# Substitutions in a nanobody designed against a MerR family regulator

## Sequences and site

Target, a MerR family DNA-binding transcriptional regulator from the FCB group of bacteria: MPEFKINRVYYSISEVSKLTGVEPYVLRYWETEFEQLKPSKNKAGNRIYTNRDIKIIMMIKRLLRDEGYTIEGAKKVLRNYNPDEDPTDITIEDGKVKLSKISDPELRQDLIEIKKILELILSKL

Starting binder, a nanobody of 122 residues: DVQLVESGGGSVQAGGSLRLSCAASGRTSSLKMMAWFRQAPGKEREFVVAIFLSNGHTSYADSVKGRFTISVDNAKDTVYLQMNSLKPEDTAVYYCAAGTSVFSEGLDYDYWGLGTQVTVSS

Predicted structure:
Amino acid sequence: MPEFKINRVYYSISEVSKLTGVEPYVLRYWETEFEQLKPSKNKAGNRIYTNRDIKIIMMIKRLLRDEGYTIEGAKKVLRNYNPDEDPTDITIEDGKVKLSKISDPELRQDLIEIKKILELILSKL
Amino acid sequence: DVQLVESGGGSVQAGGSLRLSCAASGRTSSLKMMAWFRQAPGKEREFVVAIFLSNGHTSYADSVKGRFTISVDNAKDTVYLQMNSLKPEDTAVYYCAAGTSVFSEGLDYDYWGLGTQVTVSS
């Protein structure tokens, strides 16, 4: 059983910084403010980020940069944010993280319902 | 708008100390973070240290940890950089930067100073 995986499932702070455009020193600061951002550390003490962590980082970035929230406002929004239930998809294009939203309301609703059915099936294993 | 003026640069022997200041004026109440960057000849501007004004959290580049200390005055409009145990590798123009948010992409800060020269001779 591997204790450390350096593959496309796990990212270093440098890789996350490149993908998200958030500097490592800002990411370290966000850890002190946002309880939802708690990346694991490997045995050498280096941070290991997952796709779930990247979703949280991109949400923080959106709230602070694009929507003008204060730190306290962003904390409140994040309390109710579940990245596992977020229909926004994370893709990597040209070495950057891209967030895509489904703009067709009917299609978006259908995909949400399909996701819920799949999660229910998985929970009955 | 905000203006940033650095001071305190100069020449010093290796192992010596210098204290840089960055005085902010104008609409300084909008500032959320301040930082020091440096640029040696022929190199890209690099991060040295940042302070986040809301909670005082500081973040240092590995190359300066334990040698440099950032602080801010009570009015939070002047930032200081105490540089101890200086090495020739610390020779650069030091720039003060400030942001109105707690987010930064590379060198995308709202305000920059003109820089102050630090020269460390062996």

The site is mostly helical, comprising target Tyr25, Val26, Arg28, Tyr29, Trp30, Thr32 and Glu33 together with Lys61, Leu64, Arg65 and Ile71, beside a loop that carries Gly21, Val22 and Glu23. The nanobody meets it mainly through its CDR2 and CDR3 loops. Numbering runs sequentially along each chain and follows no antibody scheme.

None of these binders has been made or assayed, and all structures and binding effects are predictions. Each round is compared with the parent sequence, meaning the best design up to that point.

## CDR2 beside target Tyr29

In round 1, asparagine 55 to tyrosine is a predicted setback for binding. Binder Asn55 hydrogen-bonds to target Glu33, whereas the variant cannot be placed reliably on the target. A bulky ring may be a poor replacement for a short polar link.

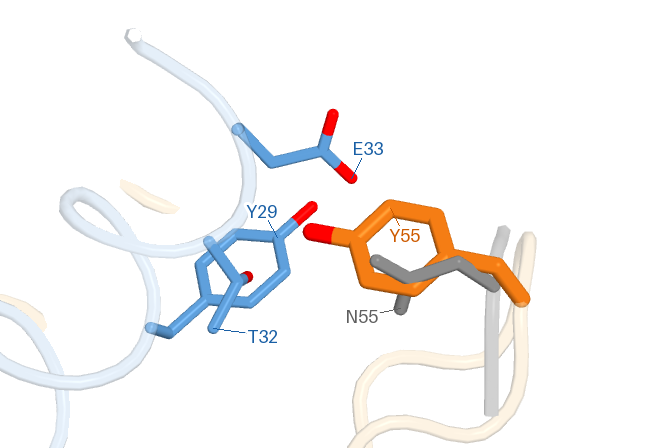
Asparagine 55 to tyrosine, overlaid on the parent pose near target Tyr29, Thr32 and Glu33, with the old side chain gray, the new one orange and target residues blue. These views use one predicted model apiece and draw its polar contacts as dashes; the text follows the consensus of the predictions, so the two can differ.

In round 2, histidine 57 to asparagine is predicted to leave the nanobody a poorer binder. Binder His57 rests against target Tyr29 and Thr32, and no dependable complex emerges without it. The smaller amide probably lacks the flat packing surface of a ring.

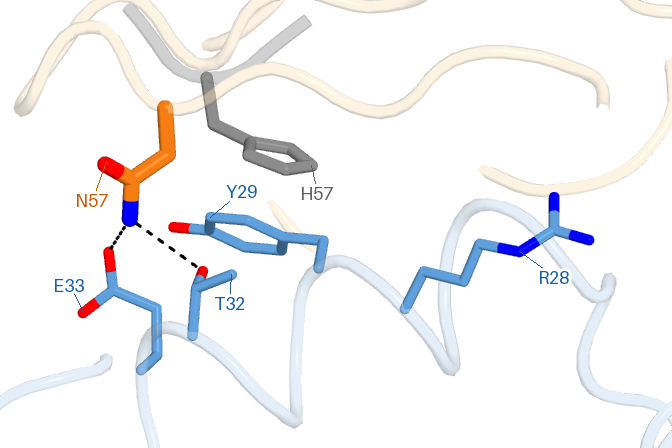
Histidine 57 to asparagine, with target Arg28, Tyr29, Thr32 and Glu33.

## CDR3 beside target Glu23

The glycine 106 to glutamate substitution of round 3 reduces predicted affinity for the target. The backbone of binder Gly106 hydrogen-bonds to target Glu23, while the variant's binding mode is uncertain. Added bulk or repulsion between the carboxylates could be responsible.

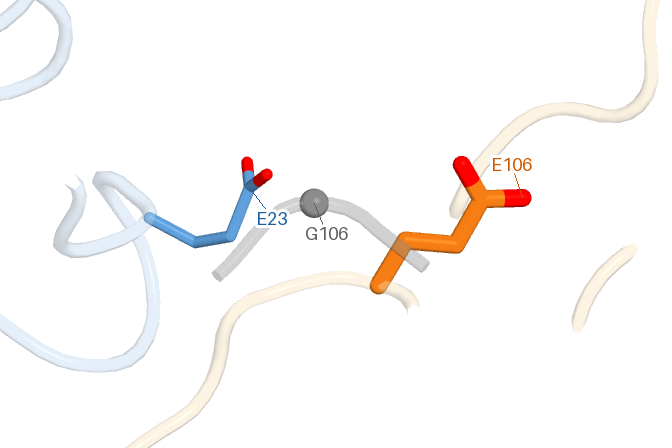
Glycine 106 to glutamate, with target Glu23.

In round 4, glycine 106 to alanine is computed to be unfavorable for binding. The model again settles on no clear arrangement, leaving the fate of the bond to target Glu23 unknown. Since even a methyl group is costly, this position may need the small size or backbone freedom of glycine.

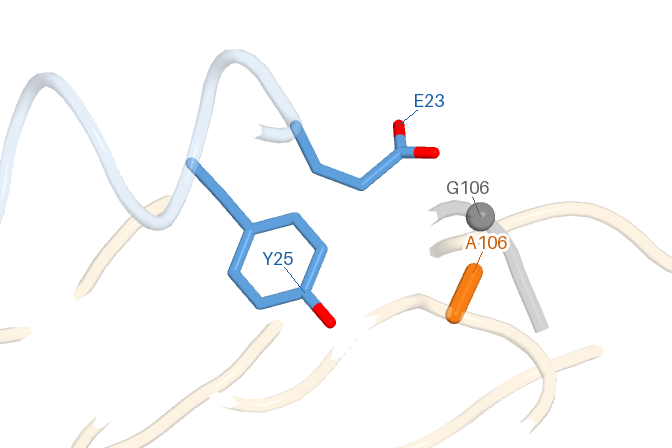
Glycine 106 to alanine, with target Glu23 and Tyr25.

## CDR2 against target Tyr25

From the prediction in round 5, it seems that alanine 50 to methionine is unfavorable to binding. Binder Ala50 lies against target Tyr25, as do binder Phe47 and Phe52. The variant has no well-defined pose, but a long side chain could crowd this aromatic cluster.

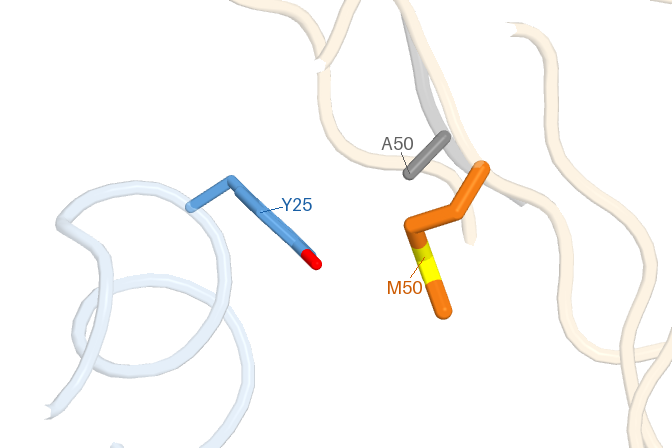
Alanine 50 to methionine, with target Tyr25.

Under alanine 50 to tyrosine, in round 6, modelled affinity goes down. A large ring replaces the methyl group that meets target Tyr25, and the docking becomes uncertain. Both results at this position suggest limited room, and the starting design remains the parent sequence.

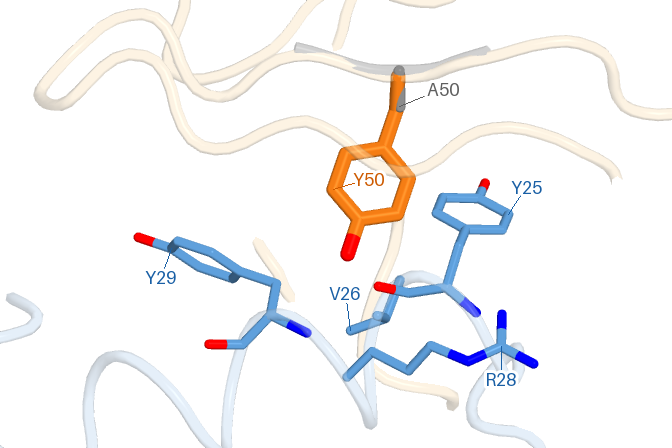
Alanine 50 to tyrosine, overlaid on the parent pose, with target Tyr25, Val26, Arg28 and Tyr29.

## CDR3 and CDR1 across the site

Introduced in round 7, glutamate 105 to histidine is a neutral change for predicted binding. In CDR3, Glu105 forms salt bridges with target Lys61 and Arg65, whereas histidine lies against target Gly21. The bridges may contribute little, as is common for exposed charge pairs, or the new contact may offset their loss. Glutamate is retained.

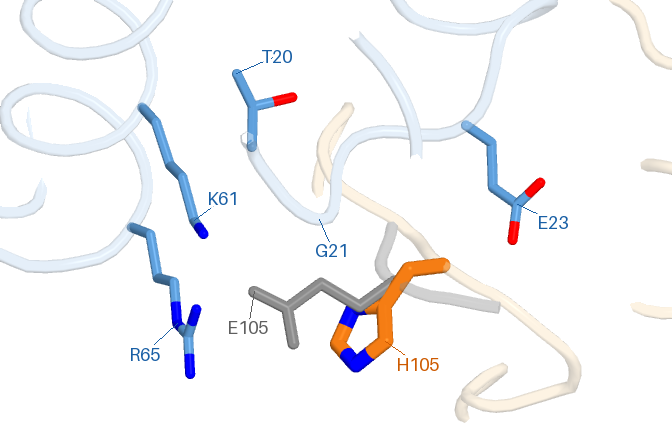
Glutamate 105 to histidine, with target Gly21, Glu23, Lys61 and Arg65.

In round 8, methionine 33 to leucine is predicted to leave binding essentially unchanged. Met33, in CDR1 of the binder, only grazes target Tyr25, and leucine makes no persistent contact. There appears to be little interaction to lose, and the substitution is not kept.

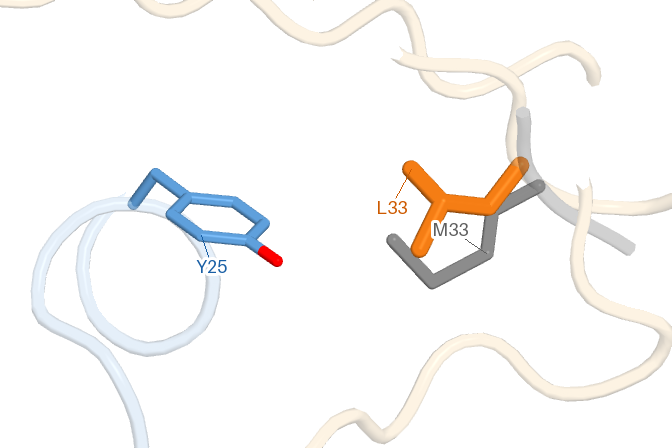
Methionine 33 to leucine, with target Tyr25.

The serine 104 to alanine substitution of round 9 enhances predicted affinity. In CDR3, Ser104 hydrogen-bonds to target Tyr25. Alanine instead sits against that ring and forms a backbone-to-backbone hydrogen bond with target Glu23, while binder Glu105 loses its salt bridge to target Arg65. Removing the hydroxyl may let the main chains pair more closely. This variant becomes the parent sequence.

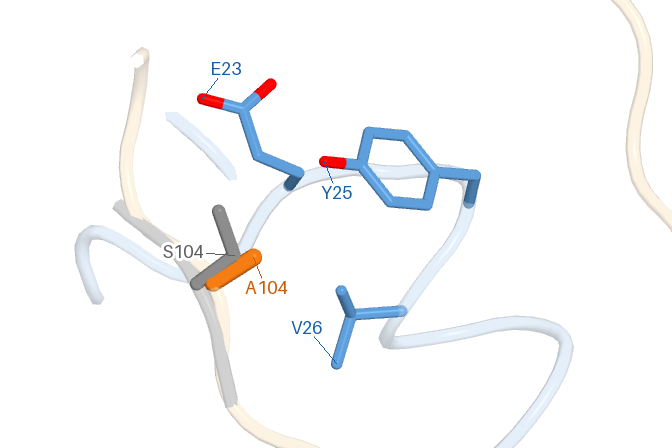
Serine 104 to alanine, with target Glu23, Tyr25 and Val26.

In round 10, valine 102 to histidine is computed to be strongly favorable for binding. Val102, in CDR3, touches target Tyr29 and Ile71 and makes a backbone hydrogen bond to Trp30. Histidine preserves the Trp30 and Ile71 interactions, hydrogen-bonds to Tyr29 and reaches target Leu64. Binder Asn55 also gains contact with Tyr29. An imidazole plausibly suits this patch because it offers both a packing face and a polar edge. His102 joins Ala104 in the parent sequence.

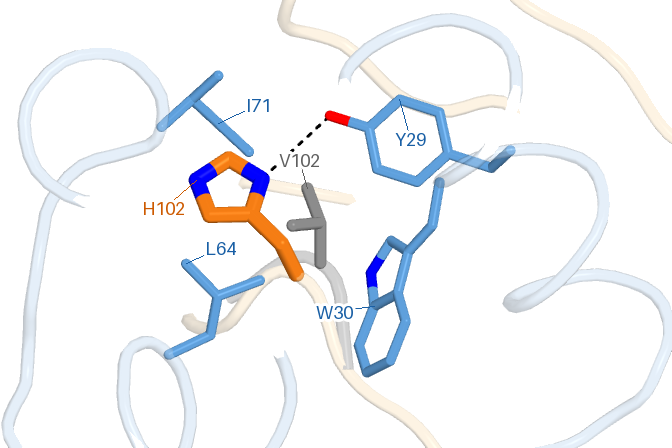
Valine 102 to histidine, with target Tyr29, Trp30, Leu64 and Ile71.

## CDR2 near target Arg28 and CDR3 along the target loop

Round 11 pairs serine 59 to threonine with glycine 106 to lysine, and in the model the pair seems highly unfavorable to binding. In the current parent sequence, Ser59 of CDR2 touches target Tyr25 and hydrogen-bonds to Arg28, and threonine retains only the Tyr25 contact. Binder Lys106 keeps the backbone bond to target Glu23, but Ala104 loses its own, and binder Glu105 trades contact with target Gly21 for a salt bridge to Arg65. The lost hydrogen bonds may explain the decline, which cannot be assigned to either substitution alone.

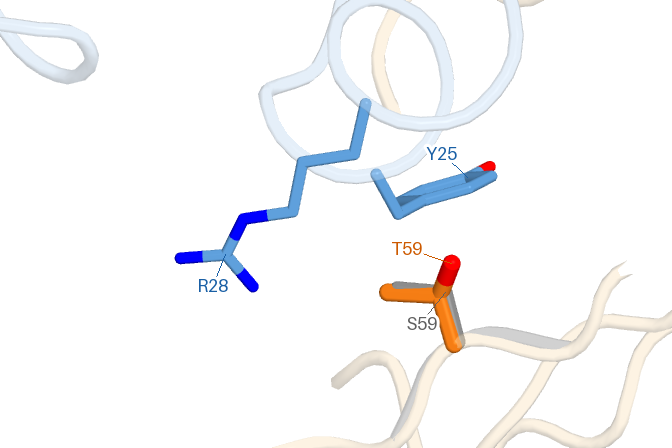
Serine 59 to threonine, with target Tyr25 and Arg28.

Under glycine 106 to aspartate, in round 12, expected affinity goes down. The backbone bond to target Glu23 survives, but the new carboxylate sits close to that residue's negative charge. Repulsion probably adds to a broader intolerance of side chains here, given the result with uncharged alanine.

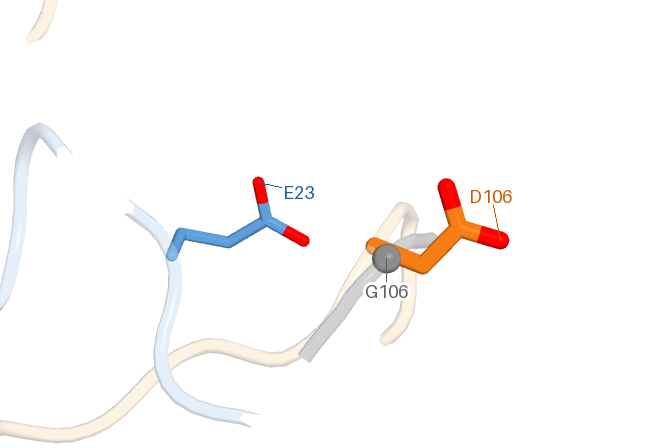
Glycine 106 to aspartate, with target Glu23.

Introduced in round 13, glutamate 105 to leucine is a large predicted setback for binding. Binder Glu105 now rests against target Gly21, whereas leucine lies against target Arg65, and the main-chain bond between binder Ala104 and target Glu23 disappears. Histidine is tolerated in the earlier parent sequence, so a disturbed loop is a likelier cause than loss of charge alone.

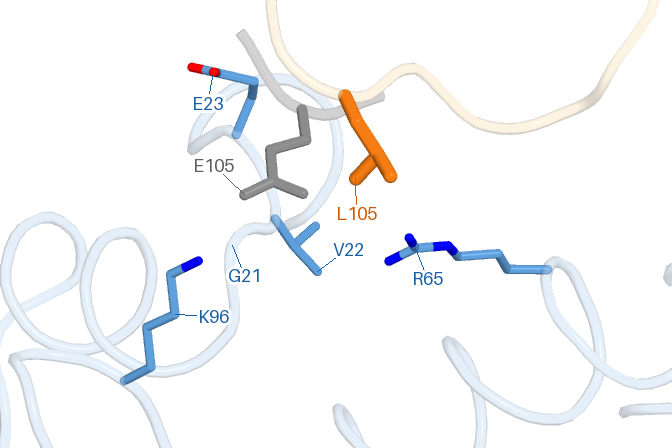
Glutamate 105 to leucine, with target Gly21, Val22, Glu23 and Arg65.

In round 14, phenylalanine 103 to glycine is predicted to leave the nanobody a far poorer binder. Phe103 of CDR3 nestles among target Val22, Trp30, Lys61 and Arg65, and without it no trustworthy complex is found. The ring probably serves as a hydrophobic anchor, and glycine may also loosen the loop.

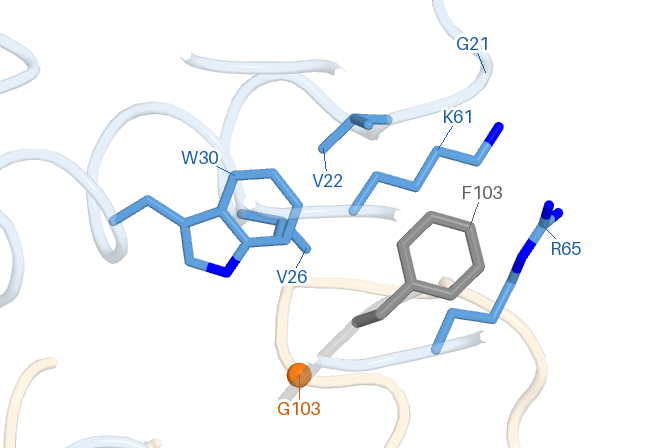
Phenylalanine 103 to glycine, overlaid on the parent pose, with target Val22, Trp30, Lys61 and Arg65.

In round 15, serine 59 to isoleucine together with alanine 104 to glycine sharply reduces computed affinity. Isoleucine lacks the hydroxyl that bonds to target Arg28. Glycine lacks a methyl group to set against target Tyr25 and could make the backbone facing Glu23 more mobile. The variant's placement is unresolved, so these explanations are tentative and the effects cannot be separated.

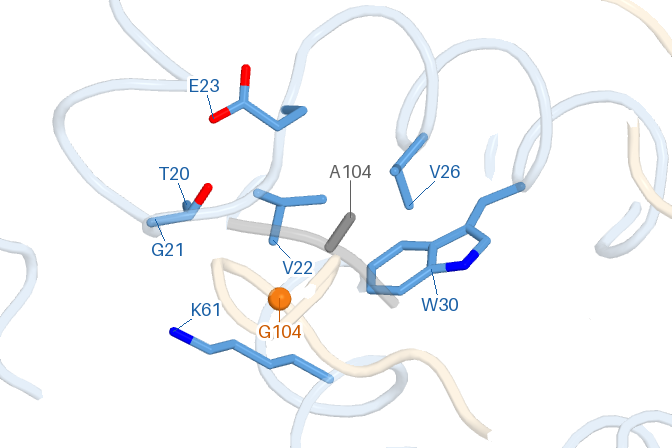
Alanine 104 to glycine, overlaid on the parent pose, with target Gly21, Val22, Glu23 and Val26.

## CDR2 along the helix from target Arg28 to Glu33

In round 16, asparagine 55 to threonine is predicted to be very unfavorable for binding. Binder Asn55 now touches target Tyr29 and hydrogen-bonds to Thr32 and Glu33, whereas threonine bonds only to Tyr29. Binder Ser54 loses its bonds to target Tyr29 and Glu33, and Ser59 its bond to Arg28. New contacts, from binder Ser59 to the target Tyr25 backbone, Phe103 to Val26 and Glu105 to Lys61, do not compensate. The asparagine amide appears to organize a wider polar network, and the parent sequence is unchanged.

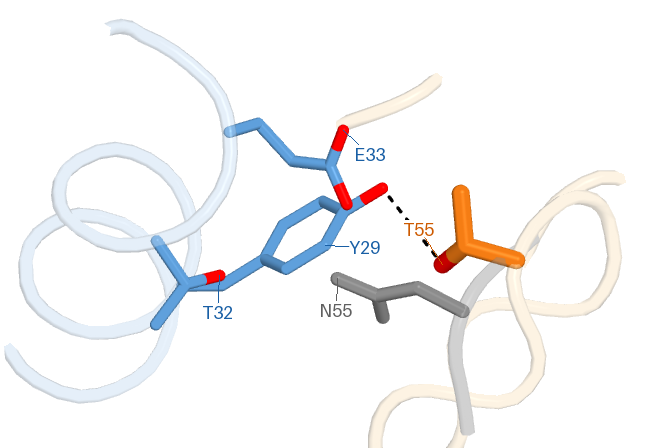
Asparagine 55 to threonine, with target Tyr29, Thr32 and Glu33.

Under histidine 57 to phenylalanine combined with serine 101 to threonine, in round 17, predicted affinity goes up. Binder Phe57 retains the contacts with target Tyr29 and Thr32 and adds Arg28, although binder Ser59 loses its hydrogen bond to that arginine. In CDR3, Ser101 has no lasting contact, and threonine just brushes target Leu64. Broader packing by the phenyl ring is a plausible cause, but neither substitution is examined alone. Both are carried forward.

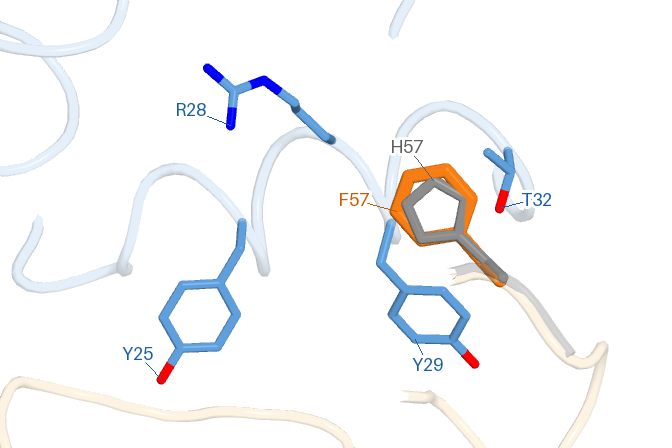
Histidine 57 to phenylalanine, with target Tyr25, Arg28, Tyr29 and Thr32.

## The whole interface

The best design overall has this sequence: DVQLVESGGGSVQAGGSLRLSCAASGRTSSLKMMAWFRQAPGKEREFVVAIFLSNGFTSYADSVKGRFTISVDNAKDTVYLQMNSLKPEDTAVYYCAAGTTHFAEGLDYDYWGLGTQVTVSS

It differs from the start at Phe57, Thr101, His102 and Ala104. Its interface is modelled with confidence, and it is predicted to bind far better than the starting nanobody.

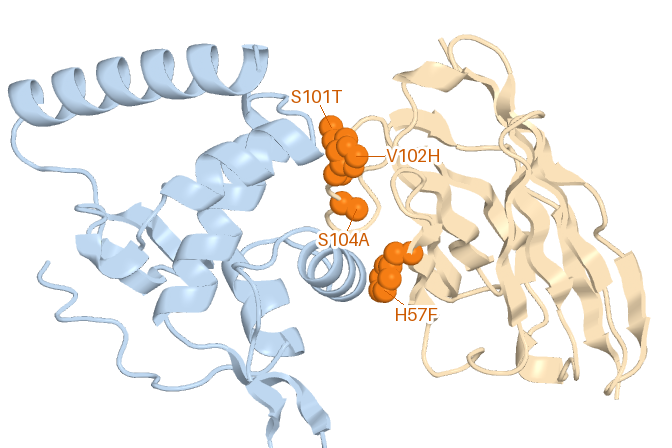
The final complex, with the target pale blue, the binder pale orange and the side chains that differ from the start as orange spheres.

In CDR3, the predictions favor a ring that can hydrogen-bond at position 102, facing target Tyr29, Leu64 and Ile71, and phenylalanine at 103 against Val22 and Trp30. They favor alanine at 104 and glycine at 106, both engaging target Glu23 through the backbone. Salt bridges from position 105 appear dispensable, although leucine there is costly.

In CDR2, they favor a small residue at 50 against target Tyr25, which binder Phe47, Phe52, Ser59 and Tyr109 also contact. Asparagine at 55, alongside Ser54, supplies the hydrogen bonds around target Glu33. Position 57 appears to suit an aromatic ring, with phenylalanine supported only in combination with Thr101. The changes to avoid, on these predictions, are added bulk at 50, side chains at 106, loss of the rings at 57 and 103, and loss of the amide at 55.